The target was a KH-like RNA-binding domain-containing protein from Eutheria.

Target sequence: MSTLGKKAWWTLPANFHSPLVFYMEEDQEKHIFGHGDTYLHCIELHSHILIQLEPWFTATGQTQVTVVGPQRARQWLLAMIQSVGSQNSYYKSQGLEMLKNVRSQPLTSGDLAGNTMVEPDTGHQNE

Starting minibinder sequence: SLSPDARRTIAMLYWALDQAQKNNPGISPEILRRIESVIERVENPDFDQQAFAERIEEPLNRYERLFKAGLITRREMVELLLDAAEEIIDDLEN

Predicted structure:
Amino acid sequence: MSTLGKKAWWTLPANFHSPLVFYMEEDQEKHIFGHGDTYLHCIELHSHILIQLEPWFTATGQTQVTVVGPQRARQWLLAMIQSVGSQNSYYKSQGLEMLKNVRSQPLTSGDLAGNTMVEPDTGHQNE
Amino acid sequence: SLSPDARRTIAMLYWALDQAQKNNPGISPEILRRIESVIERVENPDFDQQAFAERIEEPLNRYERLFKAGLITRREMVELLLDAAEEIIDDLEN
Repeated sequence: MSTLGKKAWWTLPANFHSPLVFYMEEDQEKHIFGHGDTYLHCIELHSHILIQLEPWFTATGQTQVTVVGPQRARQWLLAMIQSVGSQNSYYKSQGLEMLKNVRSQPLTSGDLAGNTMVEPDTGHQNE
Repeated sequence: SLSPDARRTIAMLYWALDQAQKNNPGISPEILRRIESVIERVENPDFDQQAFAERIEEPLNRYERLFKAGLITRREMVELLLDAAEEIIDDLEN
């Protein structure tokens, strides 16, 4: 049972109206979603979103990422990706844990309510 | 409820409908009816969702790779997925 609502999120048109759009370097894309997009579908399923990867600046190795779905789920994904790419070892470790978890199990309402508030020096809510 | 792969395919069709209306507001009423029919048939409690998920995985992956590579448009990907889904559903319902 989804913890994000009573109906499938894609039946609500509003979840498509404000897509999150950003760009990833090829090595980061492969790290997050896997070679050949091995982890793309499980990440989508577990985070309650859809992700479209489009060629963008392919001579430079960049990919345009478009994310639709509930706002908190879209923000969670972006926070995870930013944390994985962080130069701060604390935030990077948090991001790698978020990635490991979303690859293996569905996000909960608690995950989406609390774990997307990343501040530079305190960053995380202790759970 | 739907299997993970069937859920993804249906959600992709919903997204494609929204995107087509925004970028190509004259979307065919026939395409809309076909999307709605696929959703209704797949969500039927008597429908073999596991068999559908097993058969749709390959075309879903193939068409998404073509779209990601820029070789087909979003509209073409949706229509190809719709064609594949309908063929599989017709076969499973025989």

All structures and outcomes reported here were computed, and none was measured.

## Design 1: position 18

Substituting binder aspartate 18 to tyrosine greatly improved predicted binding. Asp18 had touched only target Phe16, whereas Tyr18 lay against both Pro13 and Phe16. An aromatic ring probably suited this nonpolar patch better than a carboxylate. Elsewhere, binder Glu43 gained contact with target Thr11, and binder Lys68 lost its salt bridge to target Asp37. This design became the parent.

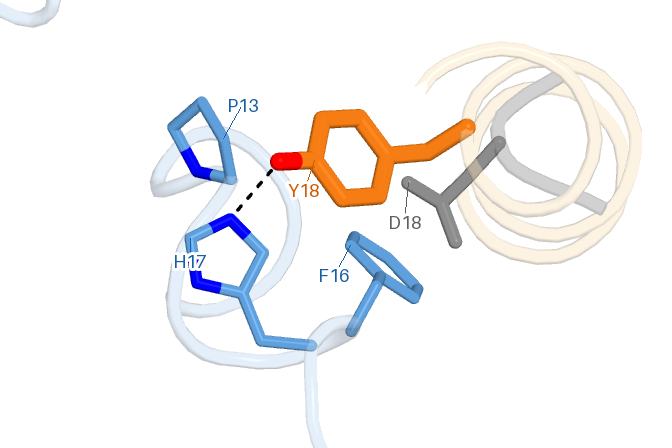
Binder aspartate 18 (gray) to tyrosine (orange), with target Pro13, Phe16 and His17 in blue. Here and below, any dashes link polar atoms that lie close in one sampled model; the text goes by what most predictions agree on, which may be fewer bonds.

## Design 2: position 7

Against the parent, arginine 7 to leucine gave far weaker predicted binding. Both side chains contacted target Trp10, but the binder shifted. Its Asp5 and Arg8 gained hydrogen bonds, while its Ala11, Trp15 and Glu43 lost contact with target Leu50, Ile51 and Thr11, respectively. The rearrangement apparently cost more than it returned.

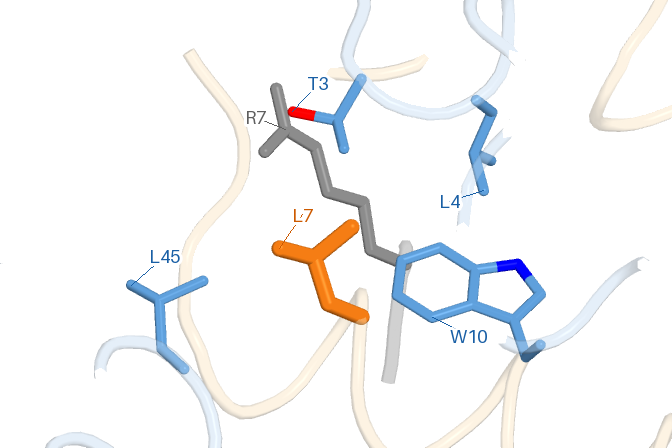
Arginine 7 to leucine, with target Thr3, Leu4, Trp10 and Leu45.

## Design 3: position 7

Following arginine 7 to isoleucine, the binder was predicted to bind more weakly. Ile7 still met target Trp10; binder Ala11 gained target Trp9, and binder Trp15 lost target Ile51. As with leucine, an aliphatic contact with Trp10 seemed insufficient to replace arginine.

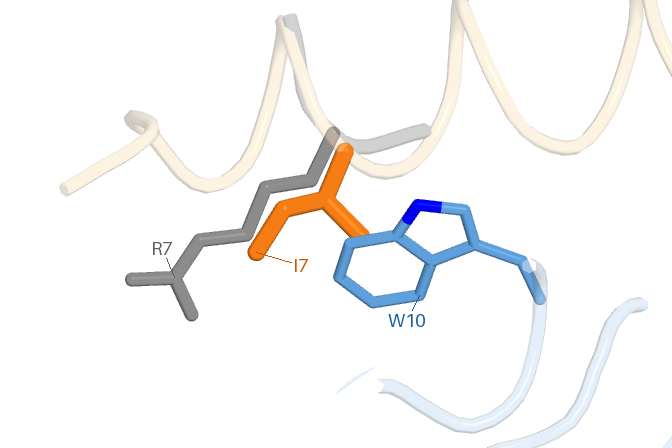
Arginine 7 to isoleucine, with target Trp10.

## Design 4: position 11

The substitution alanine 11 to glutamine left the modelled hold on the target neither tighter nor looser. Both residues rested against target Trp10 and Leu50, suggesting room for a longer side chain but no benefit from its amide. The parent kept Ala11.

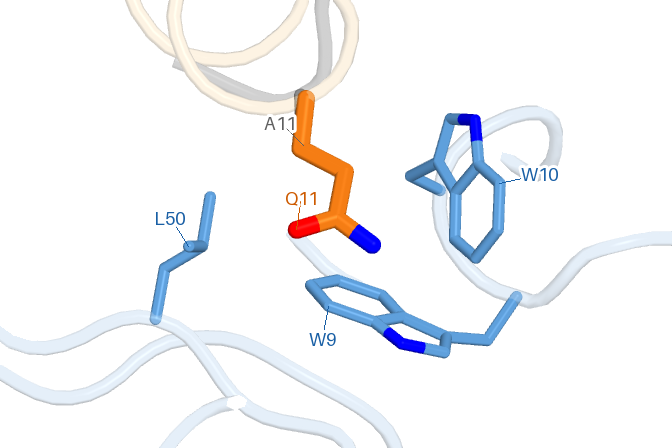
Alanine 11 to glutamine, with target Trp9, Trp10 and Leu50.

## Design 5: position 14

When tyrosine 14 to glutamine was examined, predicted binding was greatly diminished. Tyr14 had lain against target Trp10 and Phe16. Gln14 kept Phe16 but exchanged the Trp10 packing for a backbone hydrogen bond, and the binder moved. That bond probably could not replace a ring spanning two aromatic residues.

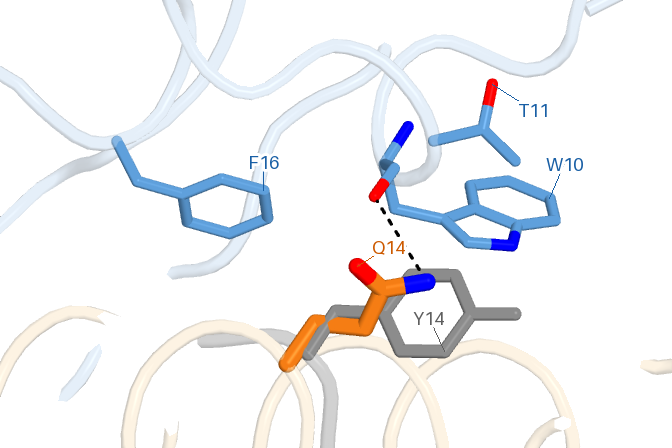
Tyrosine 14 to glutamine, with target Trp10, Thr11 and Phe16.

## Design 6: position 7

The net result of arginine 7 to tryptophan was poorer predicted binding. Arg7 had contacted target Trp10 alone, while Trp7 also reached Trp9, Glu44, Leu45 and Leu50. However, binder Ala11 lost target Leu50, and binder Trp15 lost target Ile51. The bulky indole may have gained its contacts at the expense of its neighbours.

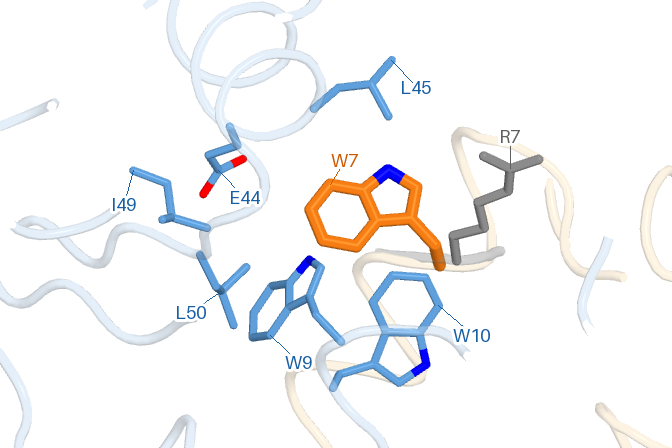
Arginine 7 to tryptophan, with target Trp9, Trp10, Glu44, Leu45 and Leu50.

## Design 7: position 15

Relative to the parent, tryptophan 15 to methionine made computed binding far weaker. Trp15 had spanned target Phe16 and the strand residues Leu50, Ile51, Gln52, Thr66 and Val68. With Met15, the binder could not be placed reliably. A slender, flexible side chain, although hydrophobic, probably covered too little of this surface.

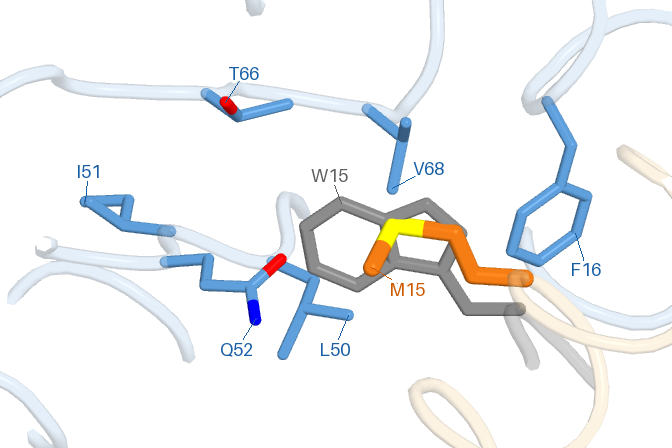
Tryptophan 15 to methionine, with target Phe16, Leu50, Ile51, Gln52, Thr66 and Val68.

## Design 8: position 10

After isoleucine 10 to glutamine, the binder was expected to bind about as strongly as before. Ile10 had only grazed target Trp10, whereas Gln10 packed against it and formed a hydrogen bond. Binder Trp15 lost target Ile51. The new bond brought no evident net advantage, and Ile10 was retained.

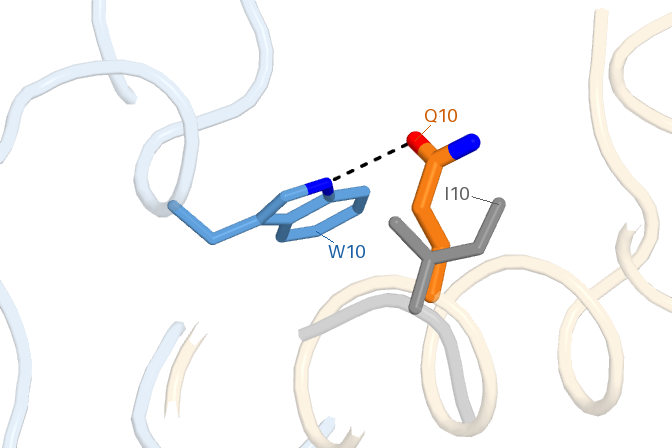
Isoleucine 10 to glutamine, with target Trp10.

## Design 9: position 14

Changing tyrosine 14 to methionine loosened the binder's predicted hold. Met14 kept target Trp10 but lost Phe16, and binder Arg7 no longer met Trp10. The penalty was smaller than with glutamine, suggesting that nonpolar bulk partly stood in for the aromatic ring.

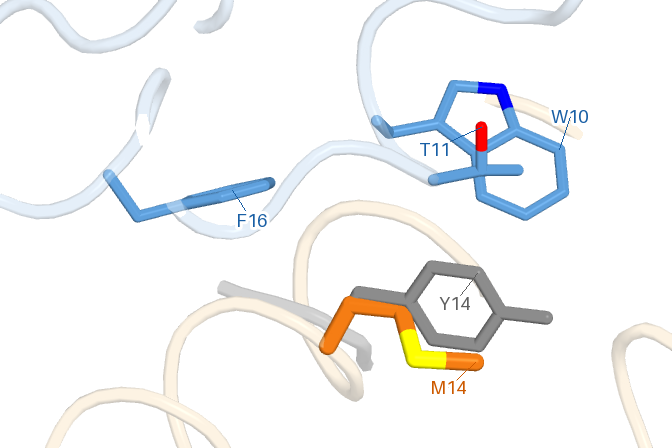
Tyrosine 14 to methionine, with target Trp10, Thr11 and Phe16.

## Design 10: position 10

Here isoleucine 10 to arginine was examined, and modelled binding fell sharply. Arg10 engaged target Trp10 more fully than Ile10 had, but the binder was repositioned. Its Arg7 and Ala11 lost Trp10, and its Arg8 lost a hydrogen bond to target His41. Accommodating the long, charged side chain may have displaced these neighbours.

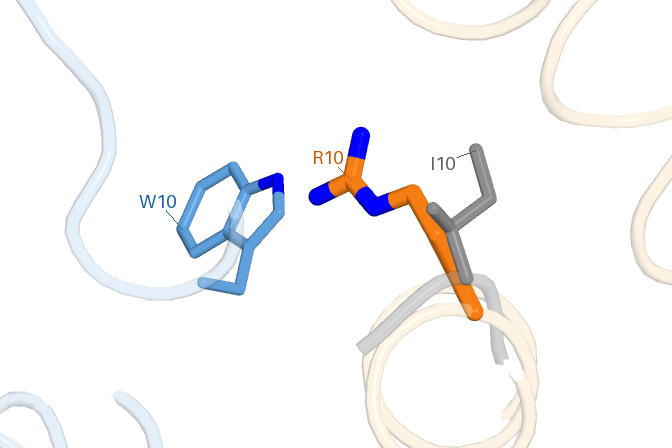
Isoleucine 10 to arginine, with target Trp10.

## Design 11: position 15

Tryptophan 15 to proline resulted in much poorer predicted binding. No dependable bound arrangement emerged. The substitution removed the indole that had covered target Phe16 and the strand surface. Proline, which lacks a backbone amide hydrogen, may also have disturbed the binder's first helix.

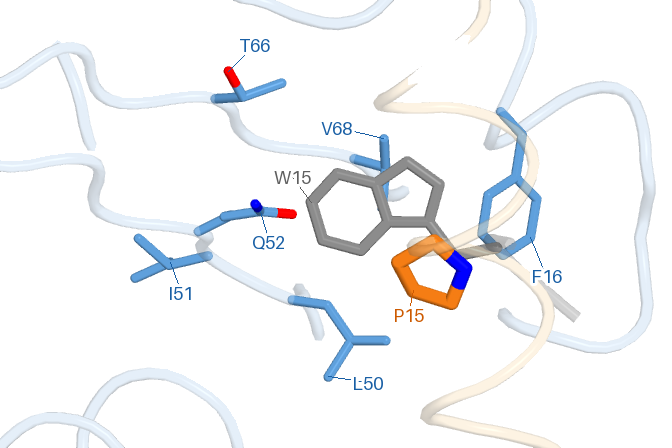
Tryptophan 15 to proline, with target Phe16, Leu50, Ile51, Gln52, Thr66 and Val68.

## Design 12: position 22

Compared with the parent, lysine 22 to leucine gave roughly equivalent predicted binding. Either side chain rested against target His17, so this contact did not appear to require a positive charge. The parent kept Lys22.

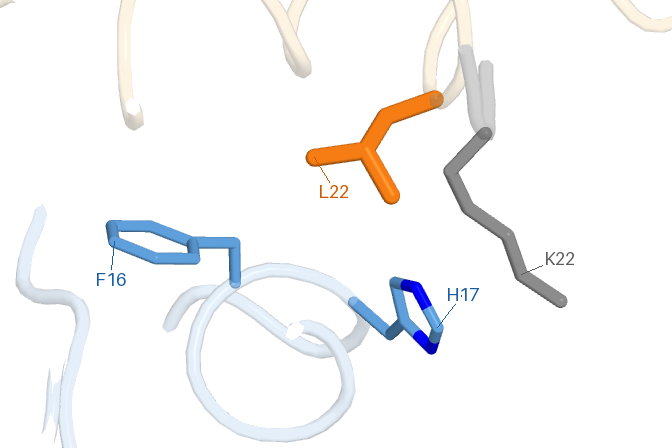
Lysine 22 to leucine, with target Phe16 and His17.

## Design 13: position 15

Following tryptophan 15 to lysine, the binder was predicted to bind far more weakly. Its placement was again too uncertain to assign contacts. Lysine lacked the broad face of tryptophan, and its charge was probably ill suited to target Phe16, Leu50 and Val68.

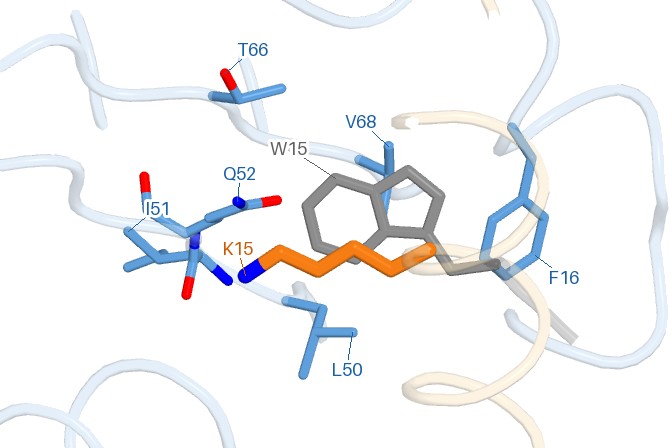
Tryptophan 15 to lysine, with target Phe16, Leu50, Ile51, Gln52, Thr66 and Val68.

## Design 14: position 7

The substitution arginine 7 to histidine made the modelled hold much tighter. His7 preserved the contact with target Trp10, added Glu44 and Leu45, and hydrogen-bonded to Trp9. Binder Leu2 also reached target Trp10, while target His41 gained packing from binder Pro4 and a hydrogen bond from binder Asp5.

A compact, polar ring probably fitted here better than aliphatic chains or the larger indole. Binder Trp15 again lost target Ile51, so that loss alone was unlikely to explain earlier declines. This design, carrying His7 and Tyr18, became the parent.

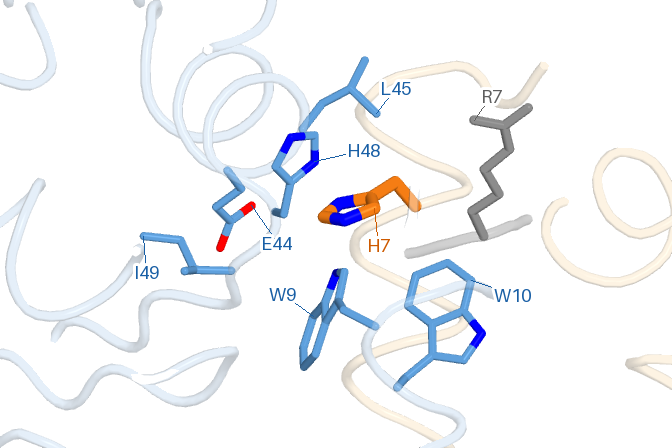
Arginine 7 to histidine, with target Trp9, Trp10, Glu44 and Leu45.

## Design 15: position 5

When aspartate 5 to leucine was examined in the new parent, predicted binding was greatly reduced. Leu5 touched target His41 but could not reproduce the hydrogen bond made by Asp5, which probably accounted for much of the decline. Elsewhere, binder Tyr18 gained a hydrogen bond to the target Trp10 backbone, and binder Glu43 lost target Thr11.

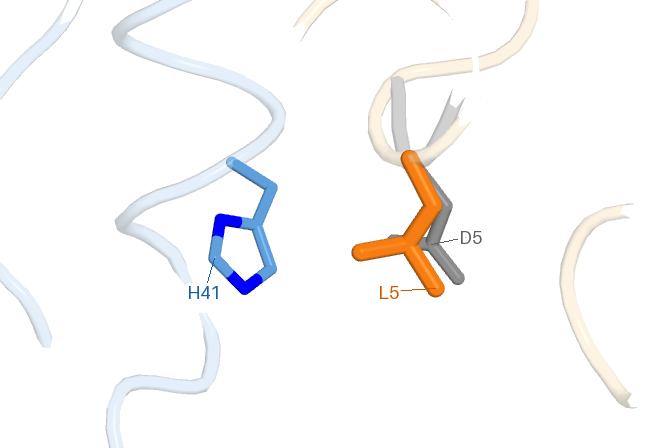
Aspartate 5 to leucine, with target His41.

## Design 16: position 8

The outcome of arginine 8 to tyrosine was far poorer computed binding. Arg8 had formed a salt bridge with target Glu44 and hydrogen bonds to His41 and the Ile51 backbone. Tyr8 lay against target His41, Glu44, Leu45 and Leu50 but hydrogen-bonded only to Glu44. Binder Leu2 and Pro4 also lost contacts. Gains at binder Trp15 and Gln19 apparently could not offset these losses.

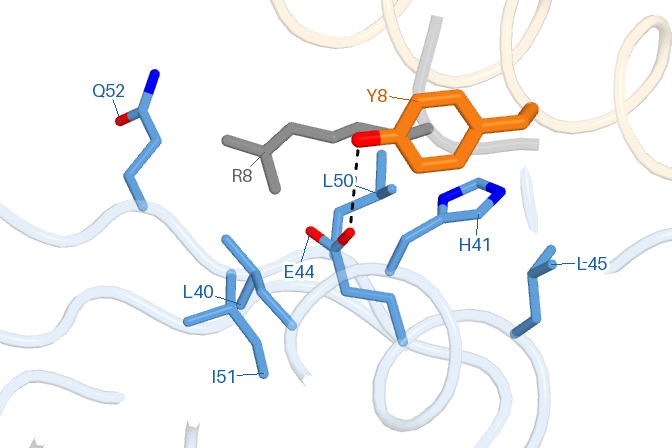
Arginine 8 to tyrosine, with target His41, Glu44, Leu45, Leu50 and Ile51.

## Design 17: position 15

Set against the parent, tryptophan 15 to isoleucine gave much weaker predicted binding. Trp15 had covered target Phe16, Leu50, Gln52, Thr66 and Val68, and no trustworthy complex was obtained with Ile15. Like methionine, isoleucine suggested that hydrophobicity without the indole's breadth was inadequate.

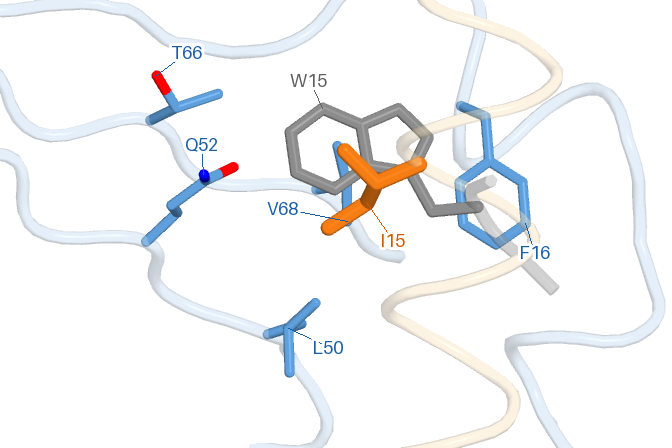
Tryptophan 15 to isoleucine, with target Phe16, Leu50, Gln52, Thr66 and Val68.

## Design 18: position 68

After lysine 68 to asparagine, predicted binding was about as strong as before. Lys68, in the binder's third helix, had only brushed target Glu54, and Asn68 made no consistent contact. The position appeared peripheral, and the substitution was not carried forward.

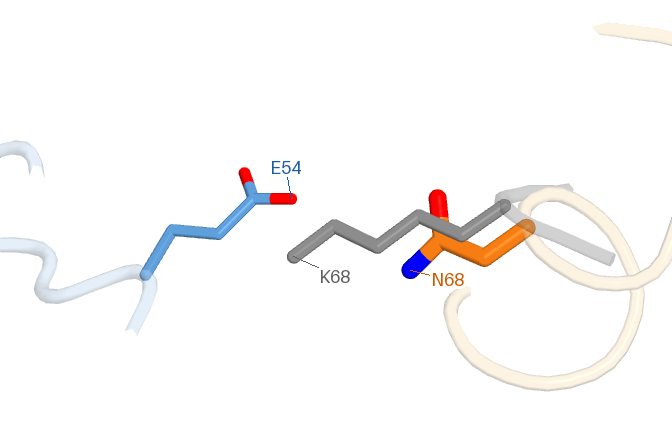
Lysine 68 to asparagine, with target Glu54.

## Final design and target preferences

Design 14 ranked best overall, with predicted binding far better than that of the starting binder and a confidently modelled interface. It combined aspartate 18 to tyrosine with arginine 7 to histidine.

Final sequence: SLSPDAHRTIAMLYWALYQAQKNNPGISPEILRRIESVIERVENPDFDQQAFAERIEEPLNRYERLFKAGLITRREMVELLLDAAEEIIDDLEN

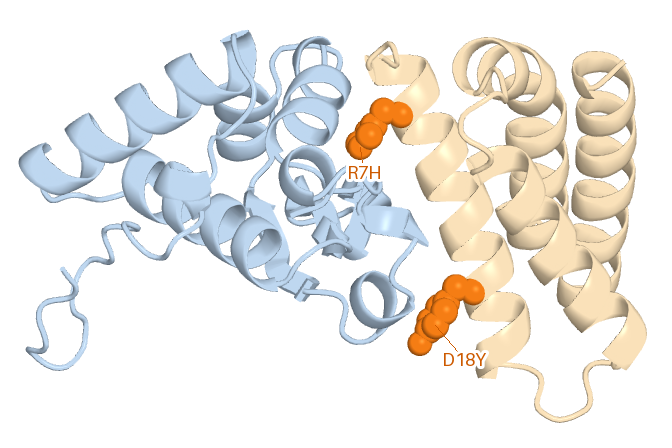
The final complex, with the target in pale blue, the binder in pale orange and the substituted His7 and Tyr18 side chains as orange spheres.

The predictions favored an interface carried by the binder's first helix, with three aromatic residues on one stretch. Trp15 covered target Phe16 and the strands, Tyr14 bridged target Trp10 and Phe16, and Tyr18 met target Pro13 and Phe16, also hydrogen-bonding to His17 in the final model.

Near the start of that helix, they favored specific polar partners: Asp5 for target His41, a compact His7 for target Trp9, and a positively charged Arg8 for target Glu44, His41 and the Ile51 backbone.

They disfavored replacing binder Trp15, removing the ring at position 14, and introducing leucine at 5, aliphatic residues or tryptophan at 7, tyrosine at 8 or arginine at 10. Glutamine at binder position 10 or 11, leucine at 22 and asparagine at 68 were tolerated but offered no predicted gain.